# Shaping a minibinder for an ArsR-type helix-turn-helix protein

The target is an HTH ArsR-type domain-containing protein from Archaeoglobales, and the sequence used here may be just one domain of it. Its binding site is mostly helical, formed largely by the N-terminal segment and the long C-terminal helix. The binder is a 92-residue minibinder.

Target sequence: MIICRKYFMEILLLLDESPMSFNELARVLKAYPDTLTRRLKEMKNAGLITDSRREGKLRYELTEKGRKAAKLVKDLRRILDELNEVIQE

Starting binder: SKSLVEELAAEARTDEVAAEFAARGMSSEDARILSLMRFLFNNFNVNFPPEAFYFFFEEDDDDDDHHHHHRASILRELFQKLEEILEIVLDD

Co-folded model of the target and the binder:
């Protein structure tokens, strides 16, 4: 299931901040190229991201569907942070 | 098809933890929930503290209704968000 795959939620969060190239994503995530390529393809096939060419540069960006998913992932992260605080007192 | 929570737990590799919790008298569903929480904490680079087990399964305090409601509320919100994300991802 794609939402359990490595980098899925992190890519949503990163692209919600700004469009990013493959190399920028790989550097920030410290991801192996083959794994990142597969993940981006899966997310593109799911309609969450699209590639766009701006000023001759190829970058990934969120679709409207991807932005909705990213917002929910942000809410999930906030709930997990709150839970971690309660657990540690 | 299976519920969203069950599919997520299966892909989060819960088998190595479930047997340990079952030996402590926890239900298999409780073990799946805890394994899913470990997966989510890992996914966001947040260490899953051992104290989390006591937070979710500390059940012998009869005057602790506020803690039970708080834990249940947090779990409900987490599962709701996971289901909403999956609904968006699988839509179309």
């Amino acid at each position: 299931m794609i939402i359990c795959r490595k980098y899925f939620m992190e890519i949503l969060l990163l692209l919600d901040e700004s469009p990013m190239s493959f190399n920028e994503l790989a550097r920030v995530l410290k991801a192996y190229p083959d794994t990142l390529t597969r993940r981006l393809k899966e997310m593109k096939n799911a309609g969450l991201i699209t590639d766009s060419r701006r000023e001759g540069k190829l970058r990934y960006e969120l679709t409207e569907k991807g932005r909705k998913a990213a917002k929910l992932v942000k809410d999930l992260r906030r709930i997990l942070d709150e839970l971690n605080e309660v657990i540690q007192e | 098809s299976k519920s969203l929570v069950e599919e997520l737990a299966a892909e989060a590799r819960t088998d190595e933890v479930a047997a340990e919790f079952a030996a402590r008298g926890m239900s298999s569903e409780d073990a799946r929930i805890l394994s899913l929480m470990r997966f989510l904490f890992n996914n966001f680079n947040v260490n899953f503290p051992p104290e989390a087990f006591y937070f979710f399964f500390e059940e012998d305090d009869d005057d602790d209704d506020h803690h039970h409601h708080h834990r249940a509320s947090i779990l409900r919100e987490l599962f709701q968000k996971l289901e909403e994300i999956l609904e968006i991802v699988l839509d179309d």

None of these binders has been made or assayed; all structures and binding effects are computed. Each mutant is built from the working design, the best so far, and compared with it. Substitutions always refer to the binder.

## Helix 3 and the target's long helix

Might the N43V, F44E, I74F mutant be expected to bind the target more poorly?

Result: Yes, poorer binding is expected, and the starting binder remains the working design. Binder F44 normally lies among target M9, L13, V73, L76, R77 and L80, while I74 meets target L83 and N43 only grazes M9 and E10. The mutant cannot be placed with confidence. Putting a charge into the greasy pocket around F44 is a likely cause, though the substitutions are not tested separately.

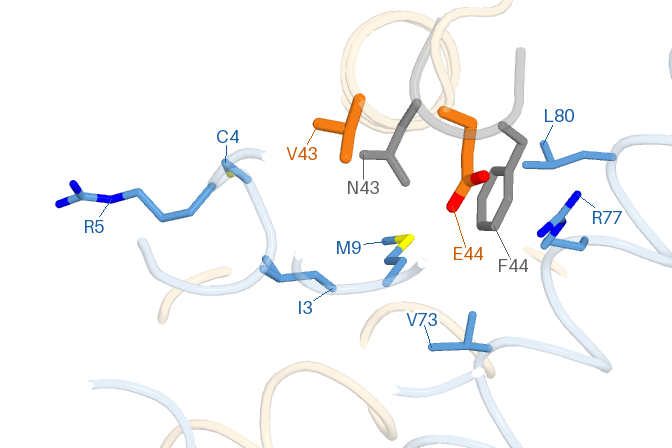
F44E and N43V near target M9, V73, R77 and L80, with old side chains in gray, new ones in orange and target residues in blue. Each close-up shows one of several predicted models, with close polar atoms joined by dashes; the description keeps to bonds found in a majority of the models.

## Polar positions and the rim

What consequence would you predict for target engagement from E77R?

Result: Probably stronger engagement, so E77R enters the working design. In helix 5, glutamate 77 rests against target I79. Arginine keeps that contact and adds a salt bridge to target E82, so the gain plausibly comes from offering an acidic neighbor the opposite charge.

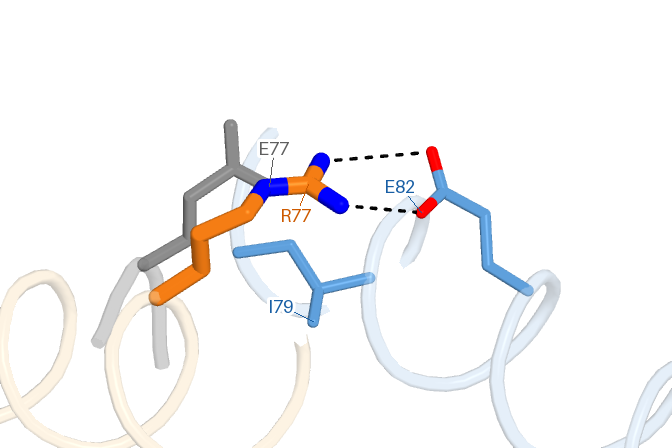
E77R beside target I79 and E82.

Is predicted binding increased, decreased or unchanged by K81V?

Result: Essentially unchanged, and K81 stays. This helix 5 lysine lies along target L72 and L76 and forms a salt bridge with D75. Valine gives up the bridge but keeps both leucines and reaches target I79. Nonpolar contact may offset the lost charge pair.

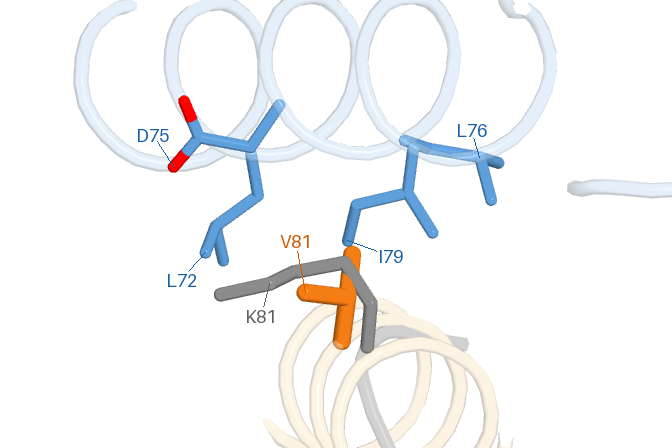
K81V among target L72, D75, L76 and I79.

Might the S28E mutant be expected to bind more poorly?

Result: No; binding should be similar, and the working design is kept. Neither serine nor glutamate at this helix 3 position makes lasting contact with the target, which probably explains why the added charge matters little.

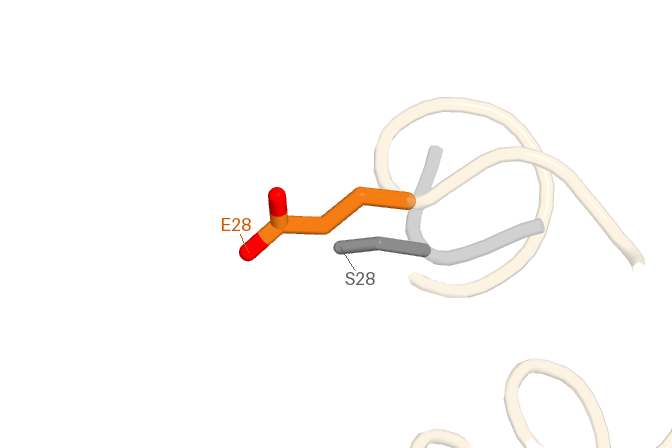
S28E, with the old binder laid onto the new pose and no target residue near enough to draw.

How would you expect E84I to affect target engagement?

Result: Probably far weaker engagement, so the substitution is dropped. Glutamate 84 in helix 5 only brushes target L72, yet the isoleucine mutant has no reliable binding mode. So light a contact does not explain the loss. Perhaps this edge position suits a long, polar, helix-friendly side chain better than a branched nonpolar one.

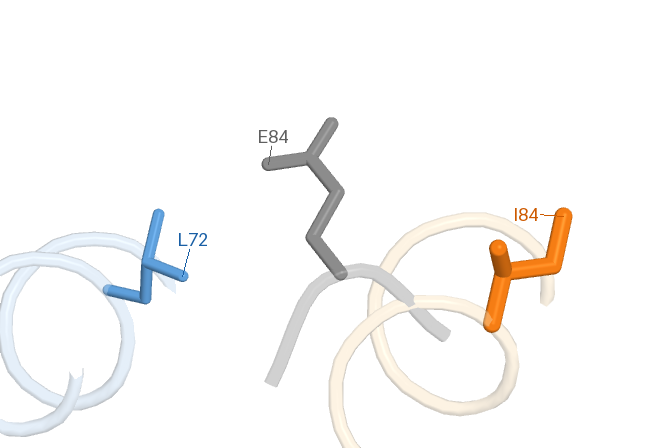
E84I near target L72, with the mutant laid onto the earlier design's pose.

Do L8Y, K81E and D91R together leave predicted binding increased, decreased or unchanged?

Result: Greatly decreased; none is kept. In the working design, helix 1 residue L8 covers target M1, I3 and C4, K81 pairs with target D75, and loop residue D91 makes a backbone hydrogen bond to target K65. The mutant's position on the target is uncertain. K81E could repel D75, a harsher change than simply removing the charge with valine, but the other substitutions may contribute.

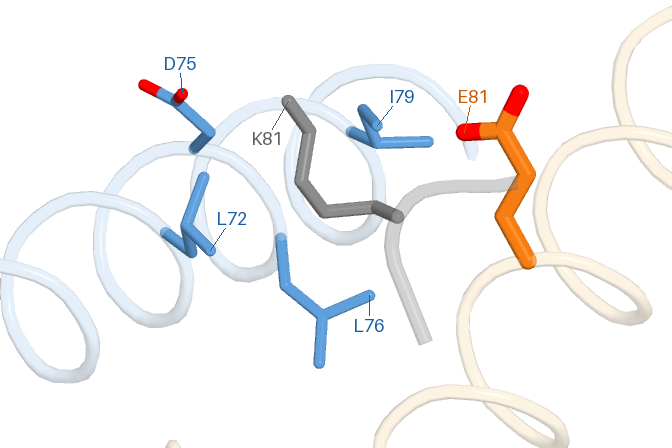
K81E near target L72, D75, L76 and I79, with the mutant laid onto the earlier design's pose.

## The nonpolar faces of helices 3 and 5

Might the F44V, V89E mutant be expected to bind more poorly?

Result: Yes, much poorer binding is expected, and both substitutions are discarded. No dependable complex emerges. Valine is probably too small to span the pocket that F44 fills between target M9 and L80. At the end of helix 5, V89E puts a charge where valine touches target I2 and I3. Either could account for the loss.

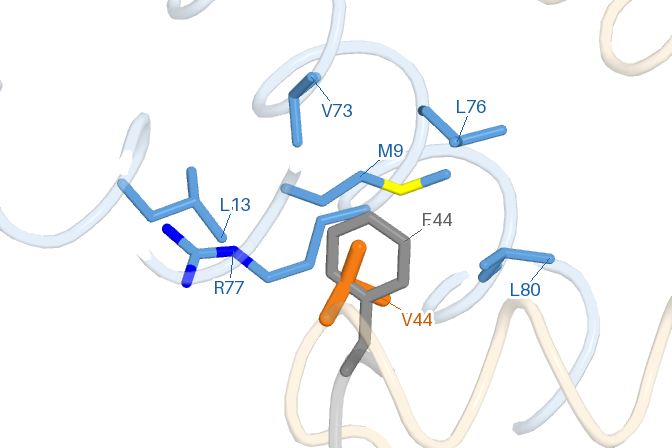
F44V among target M9, L13, V73, L76, R77 and L80.

What do you predict for target engagement with M37Y, V46S and V89F?

Result: Probably far weaker engagement, so the working design stands. Binder M37 in helix 3 and V46 in the following loop just skim target L83 and N84, respectively. V89 sits against target I2 and I3 and makes a backbone hydrogen bond to K65. The mutant finds no convincing fit. An aromatic ring may crowd position 89, although this combination cannot establish that.

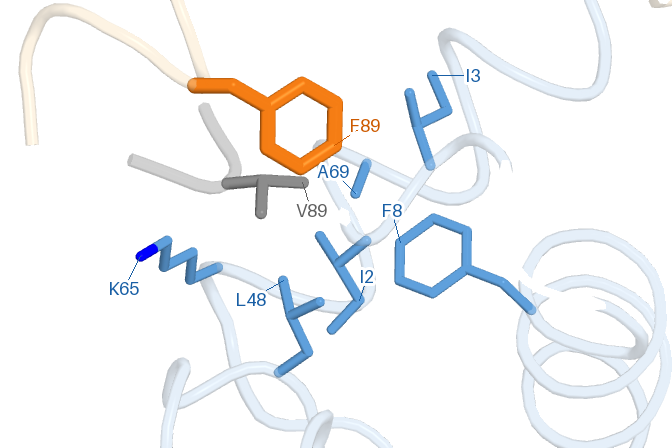
V89F among target I2, I3, F8, L48, K65 and A69.

Would you class predicted binding after F39W as increased, decreased or unchanged?

Result: Increased, and F39W is carried forward. Both rings at this helix 3 position lean on target C4. Elsewhere, binder F41 gains contact with target N84 and F55 with I87, while binder L4 leaves target M1. The larger indole may cover the surface near C4 more fully or settle the helix, though its own partner stays the same.

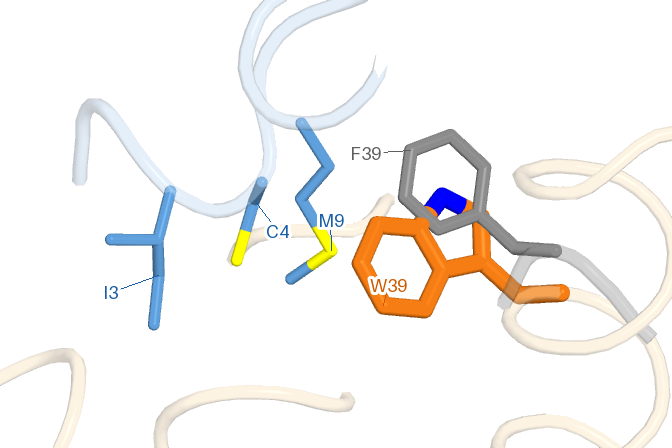
F39W near target I3, C4 and M9.

Might the V46I, R71A, L86I mutant be expected to bind more poorly?

Result: No; it should bind better, and all three substitutions join the working design. Where valine 46 only grazes target N84, the longer isoleucine reaches L80. In helix 5, I86 keeps leucine's contacts with target M1 and I3, and position 71 has no regular partner before or after. Extra nonpolar contact is a reasonable explanation, but the credit belongs to the set.

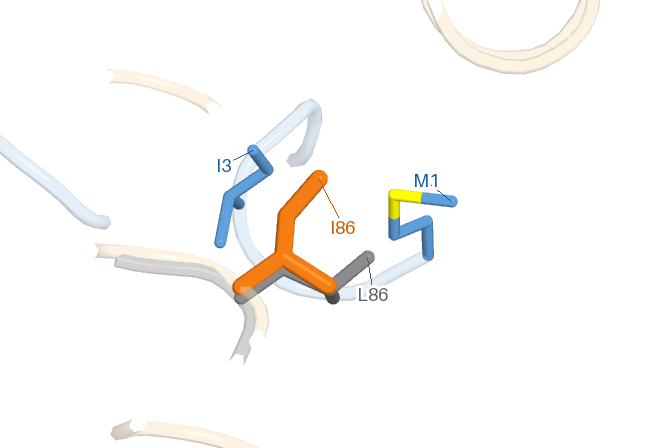
L86I beside target M1 and I3.

How should E11V, L75E and L78E together affect target engagement?

Result: Probably far weaker engagement; the mutant is set aside. Binder E11 in helix 1 hydrogen-bonds to the backbone of target M1, which a valine side chain cannot do. In helix 5, L78 nestles against target L76 and I79, and L75 lightly touches L83. No trustworthy arrangement remains, perhaps because the mutant both removes a hydrogen bond and brings charges to a nonpolar surface.

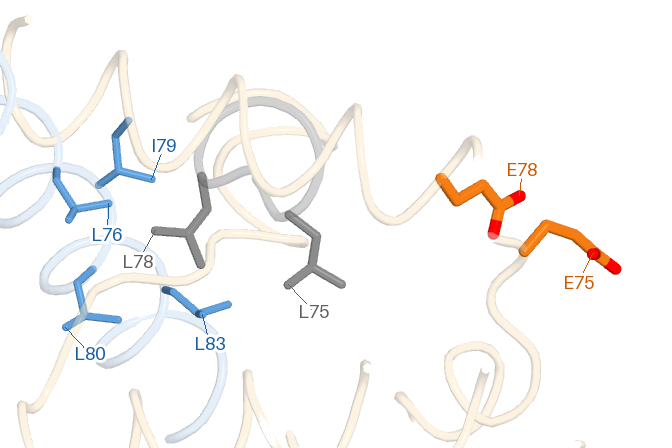
L78E and L75E near target L76, I79, L80 and L83, with the mutant laid onto the earlier design's pose.

## The binder's tail and the neighbors of its core

Is predicted binding increased, decreased or unchanged with D91S?

Result: About unchanged, so D91 is retained. Both aspartate and serine make a backbone hydrogen bond to target K65. A main-chain interaction can survive a side-chain swap, which may explain the tolerance.

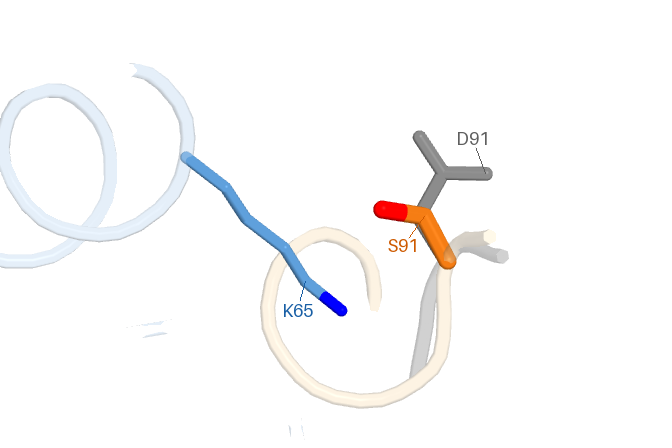
D91S beside target K65.

Might the L40N, L82A, E84G mutant be expected to bind more poorly?

Result: Yes, far poorer binding is expected, and nothing is adopted. Binder L40, L82 and E84 lie against target L80, L76 and L72, respectively, and the mutant lacks a well-defined complex. Asparagine makes a greasy contact polar, alanine shortens another, and glycine may loosen helix 5. Their separate effects are unknown.

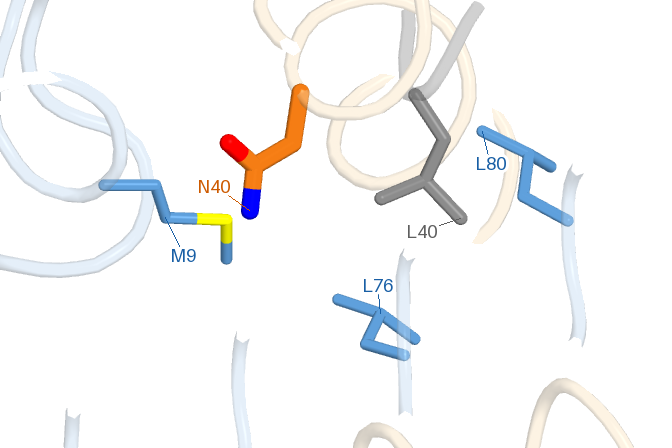
L40N near target M9, L76 and L80, with the mutant laid onto the earlier design's pose.

What consequence do you predict for target engagement from N43H?

Result: Probably weaker engagement, so N43 stays. This helix 3 asparagine is only in glancing contact with target M9 and E10. Histidine sits more firmly against M9, and binder L8 regains target C4. These contacts do not explain the decline, a reminder that more contact need not mean a better fit.

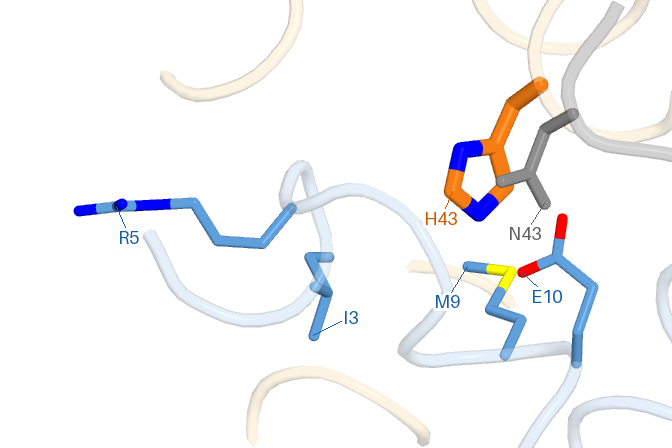
N43H near target I3, R5, M9 and E10.

## Around the target's N-terminus and across the helical face

Do L8F and E84R leave predicted binding increased, decreased or unchanged?

Result: Increased, and both enter the working design. Binder F8 keeps leucine's contacts with target M1 and I3 and extends to C4. R84 lies against target L72, as glutamate does, and binder I85 picks up target I3. The ring may cover the N-terminal patch better, while arginine preserves a long polar side chain at the edge. Neither is tested alone.

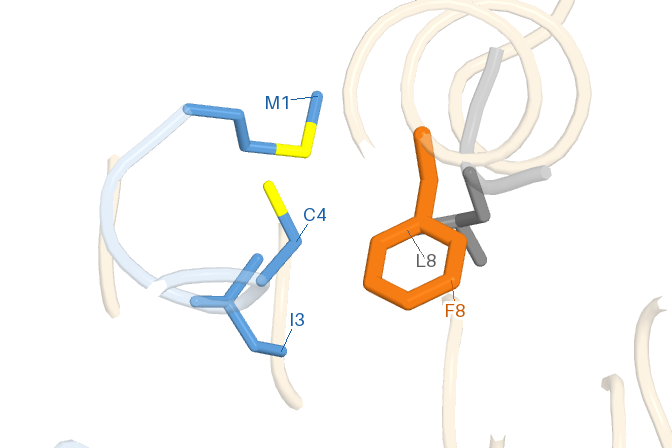
L8F against target M1, I3 and C4.

Might the F41L mutant be expected to bind more poorly?

Result: Yes, much poorer binding is expected, and F41 is kept. Its ring in helix 3 spans target L80 and N84, whereas leucine holds only L80. Nearby contacts shift: binder I46 and F48 gain partners, but P49 leaves target I87 and F55 leaves V86. The ring probably helps seat this whole region.

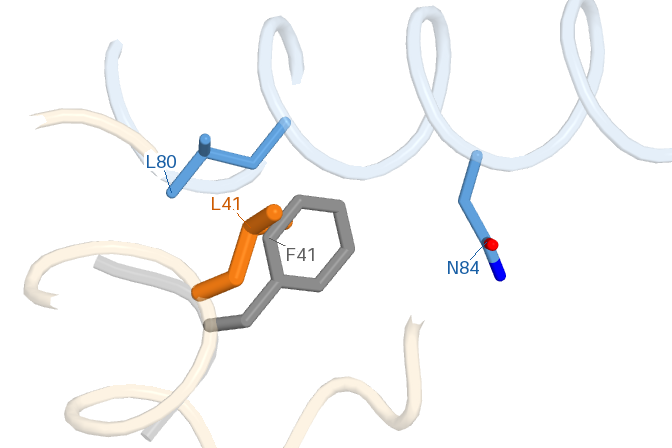
F41L beside target L80 and N84.

What would you predict for target engagement with E11D and L40I?

Result: Probably far weaker engagement, so neither is carried forward. Both look conservative, yet the complex can no longer be modelled with assurance. Aspartate may be too short for E11's hydrogen bond to the target M1 backbone, and isoleucine's earlier branch may spoil L40's fit against target L80. Either or both could be responsible.

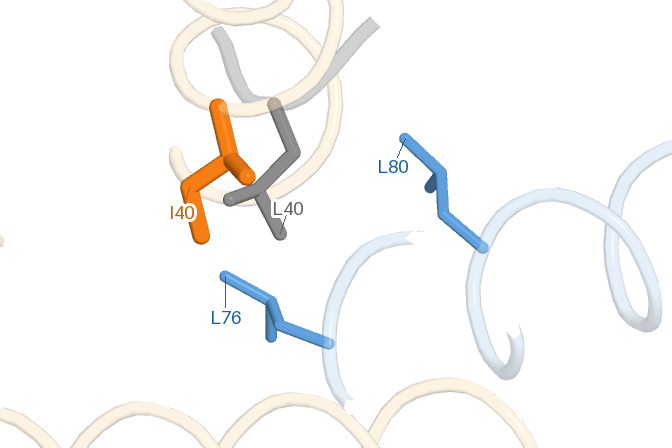
L40I near target L76 and L80, with the mutant laid onto the earlier design's pose.

Is predicted binding increased, decreased or unchanged by L82M, I85L and D91S?

Result: Decreased, and the working design stands. Like leucine, M82 only brushes target I3 and L76, now also skimming M9. Binder L85 keeps target I3, L72 and V73 but trades L76 for A69, and S91 preserves the backbone bond to K65. Since D91S alone makes little difference in an earlier design, altered packing in helix 5 is the likelier cause.

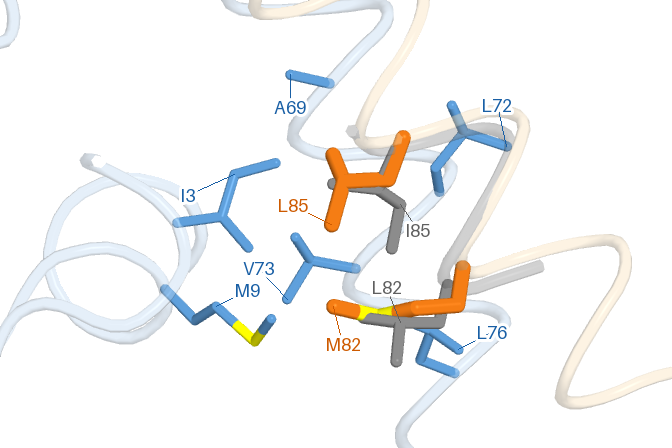
I85L and L82M among target I3, M9, A69, L72, V73 and L76.

Might the L78M, I88W, V89L mutant be expected to bind more poorly?

Result: Yes, far poorer binding is expected, and it is not adopted. Along helix 5, binder L78 meets target L76, I79 and L80, I88 meets A69, and V89 meets F8 and L48. The mutant has no credible placement. All the replacements are nonpolar, so shape or excess bulk is the suspected problem, with no single substitution proven at fault.

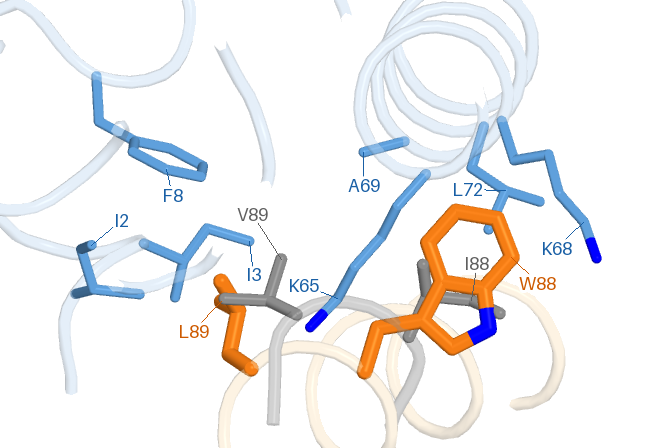
V89L and I88W near target I2, I3, F8, K65, A69 and L72.

## The whole interface

The best design carries L8F, F39W, V46I, R71A, E77R, E84R and L86I. It is predicted to bind far better than the starting binder, with a confidently modelled interface.

Final binder: SKSLVEEFAAEARTDEVAAEFAARGMSSEDARILSLMRWLFNNFNINFPPEAFYFFFEEDDDDDDHHHHHAASILRRLFQKLERIIEIVLDD

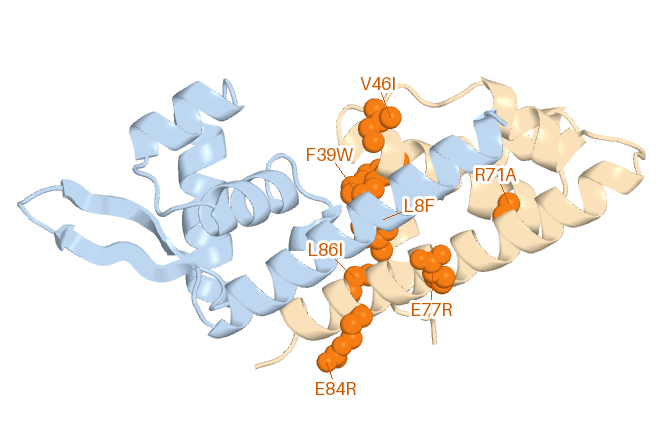
The final complex, with the target in pale blue, the binder in pale orange and side chains that differ from the start as orange spheres.

The predictions favor a closely fitted nonpolar face along the target's long helix. Binder F44 fills the pocket by target M9, V73, L76 and L80, with aromatic F41 and aliphatic L40, L78 and I85 continuing that face. Binder P49, A52 and F55 cover target I87, though they are never varied. The clearest single-substitution evidence supports phenylalanine at 41, tryptophan at 39 beside target C4, and arginine at 77 opposite target E82.

At the target's N-terminus, the favored design offers nonpolar F8 and I86, plus E11 to hydrogen-bond with the M1 backbone. It keeps a compact valine at 89 and a long polar side chain at 84. Binder positions 28, 81 and 91 tolerate glutamate, valine and serine, respectively.

The predictions argue against leucine at 41, histidine at 43 and isoleucine at 84. Less directly, from combined substitutions, they discourage charges or smaller side chains in the nonpolar core, an acid facing target D75, shortening E11, and extra bulk at 88 and 89.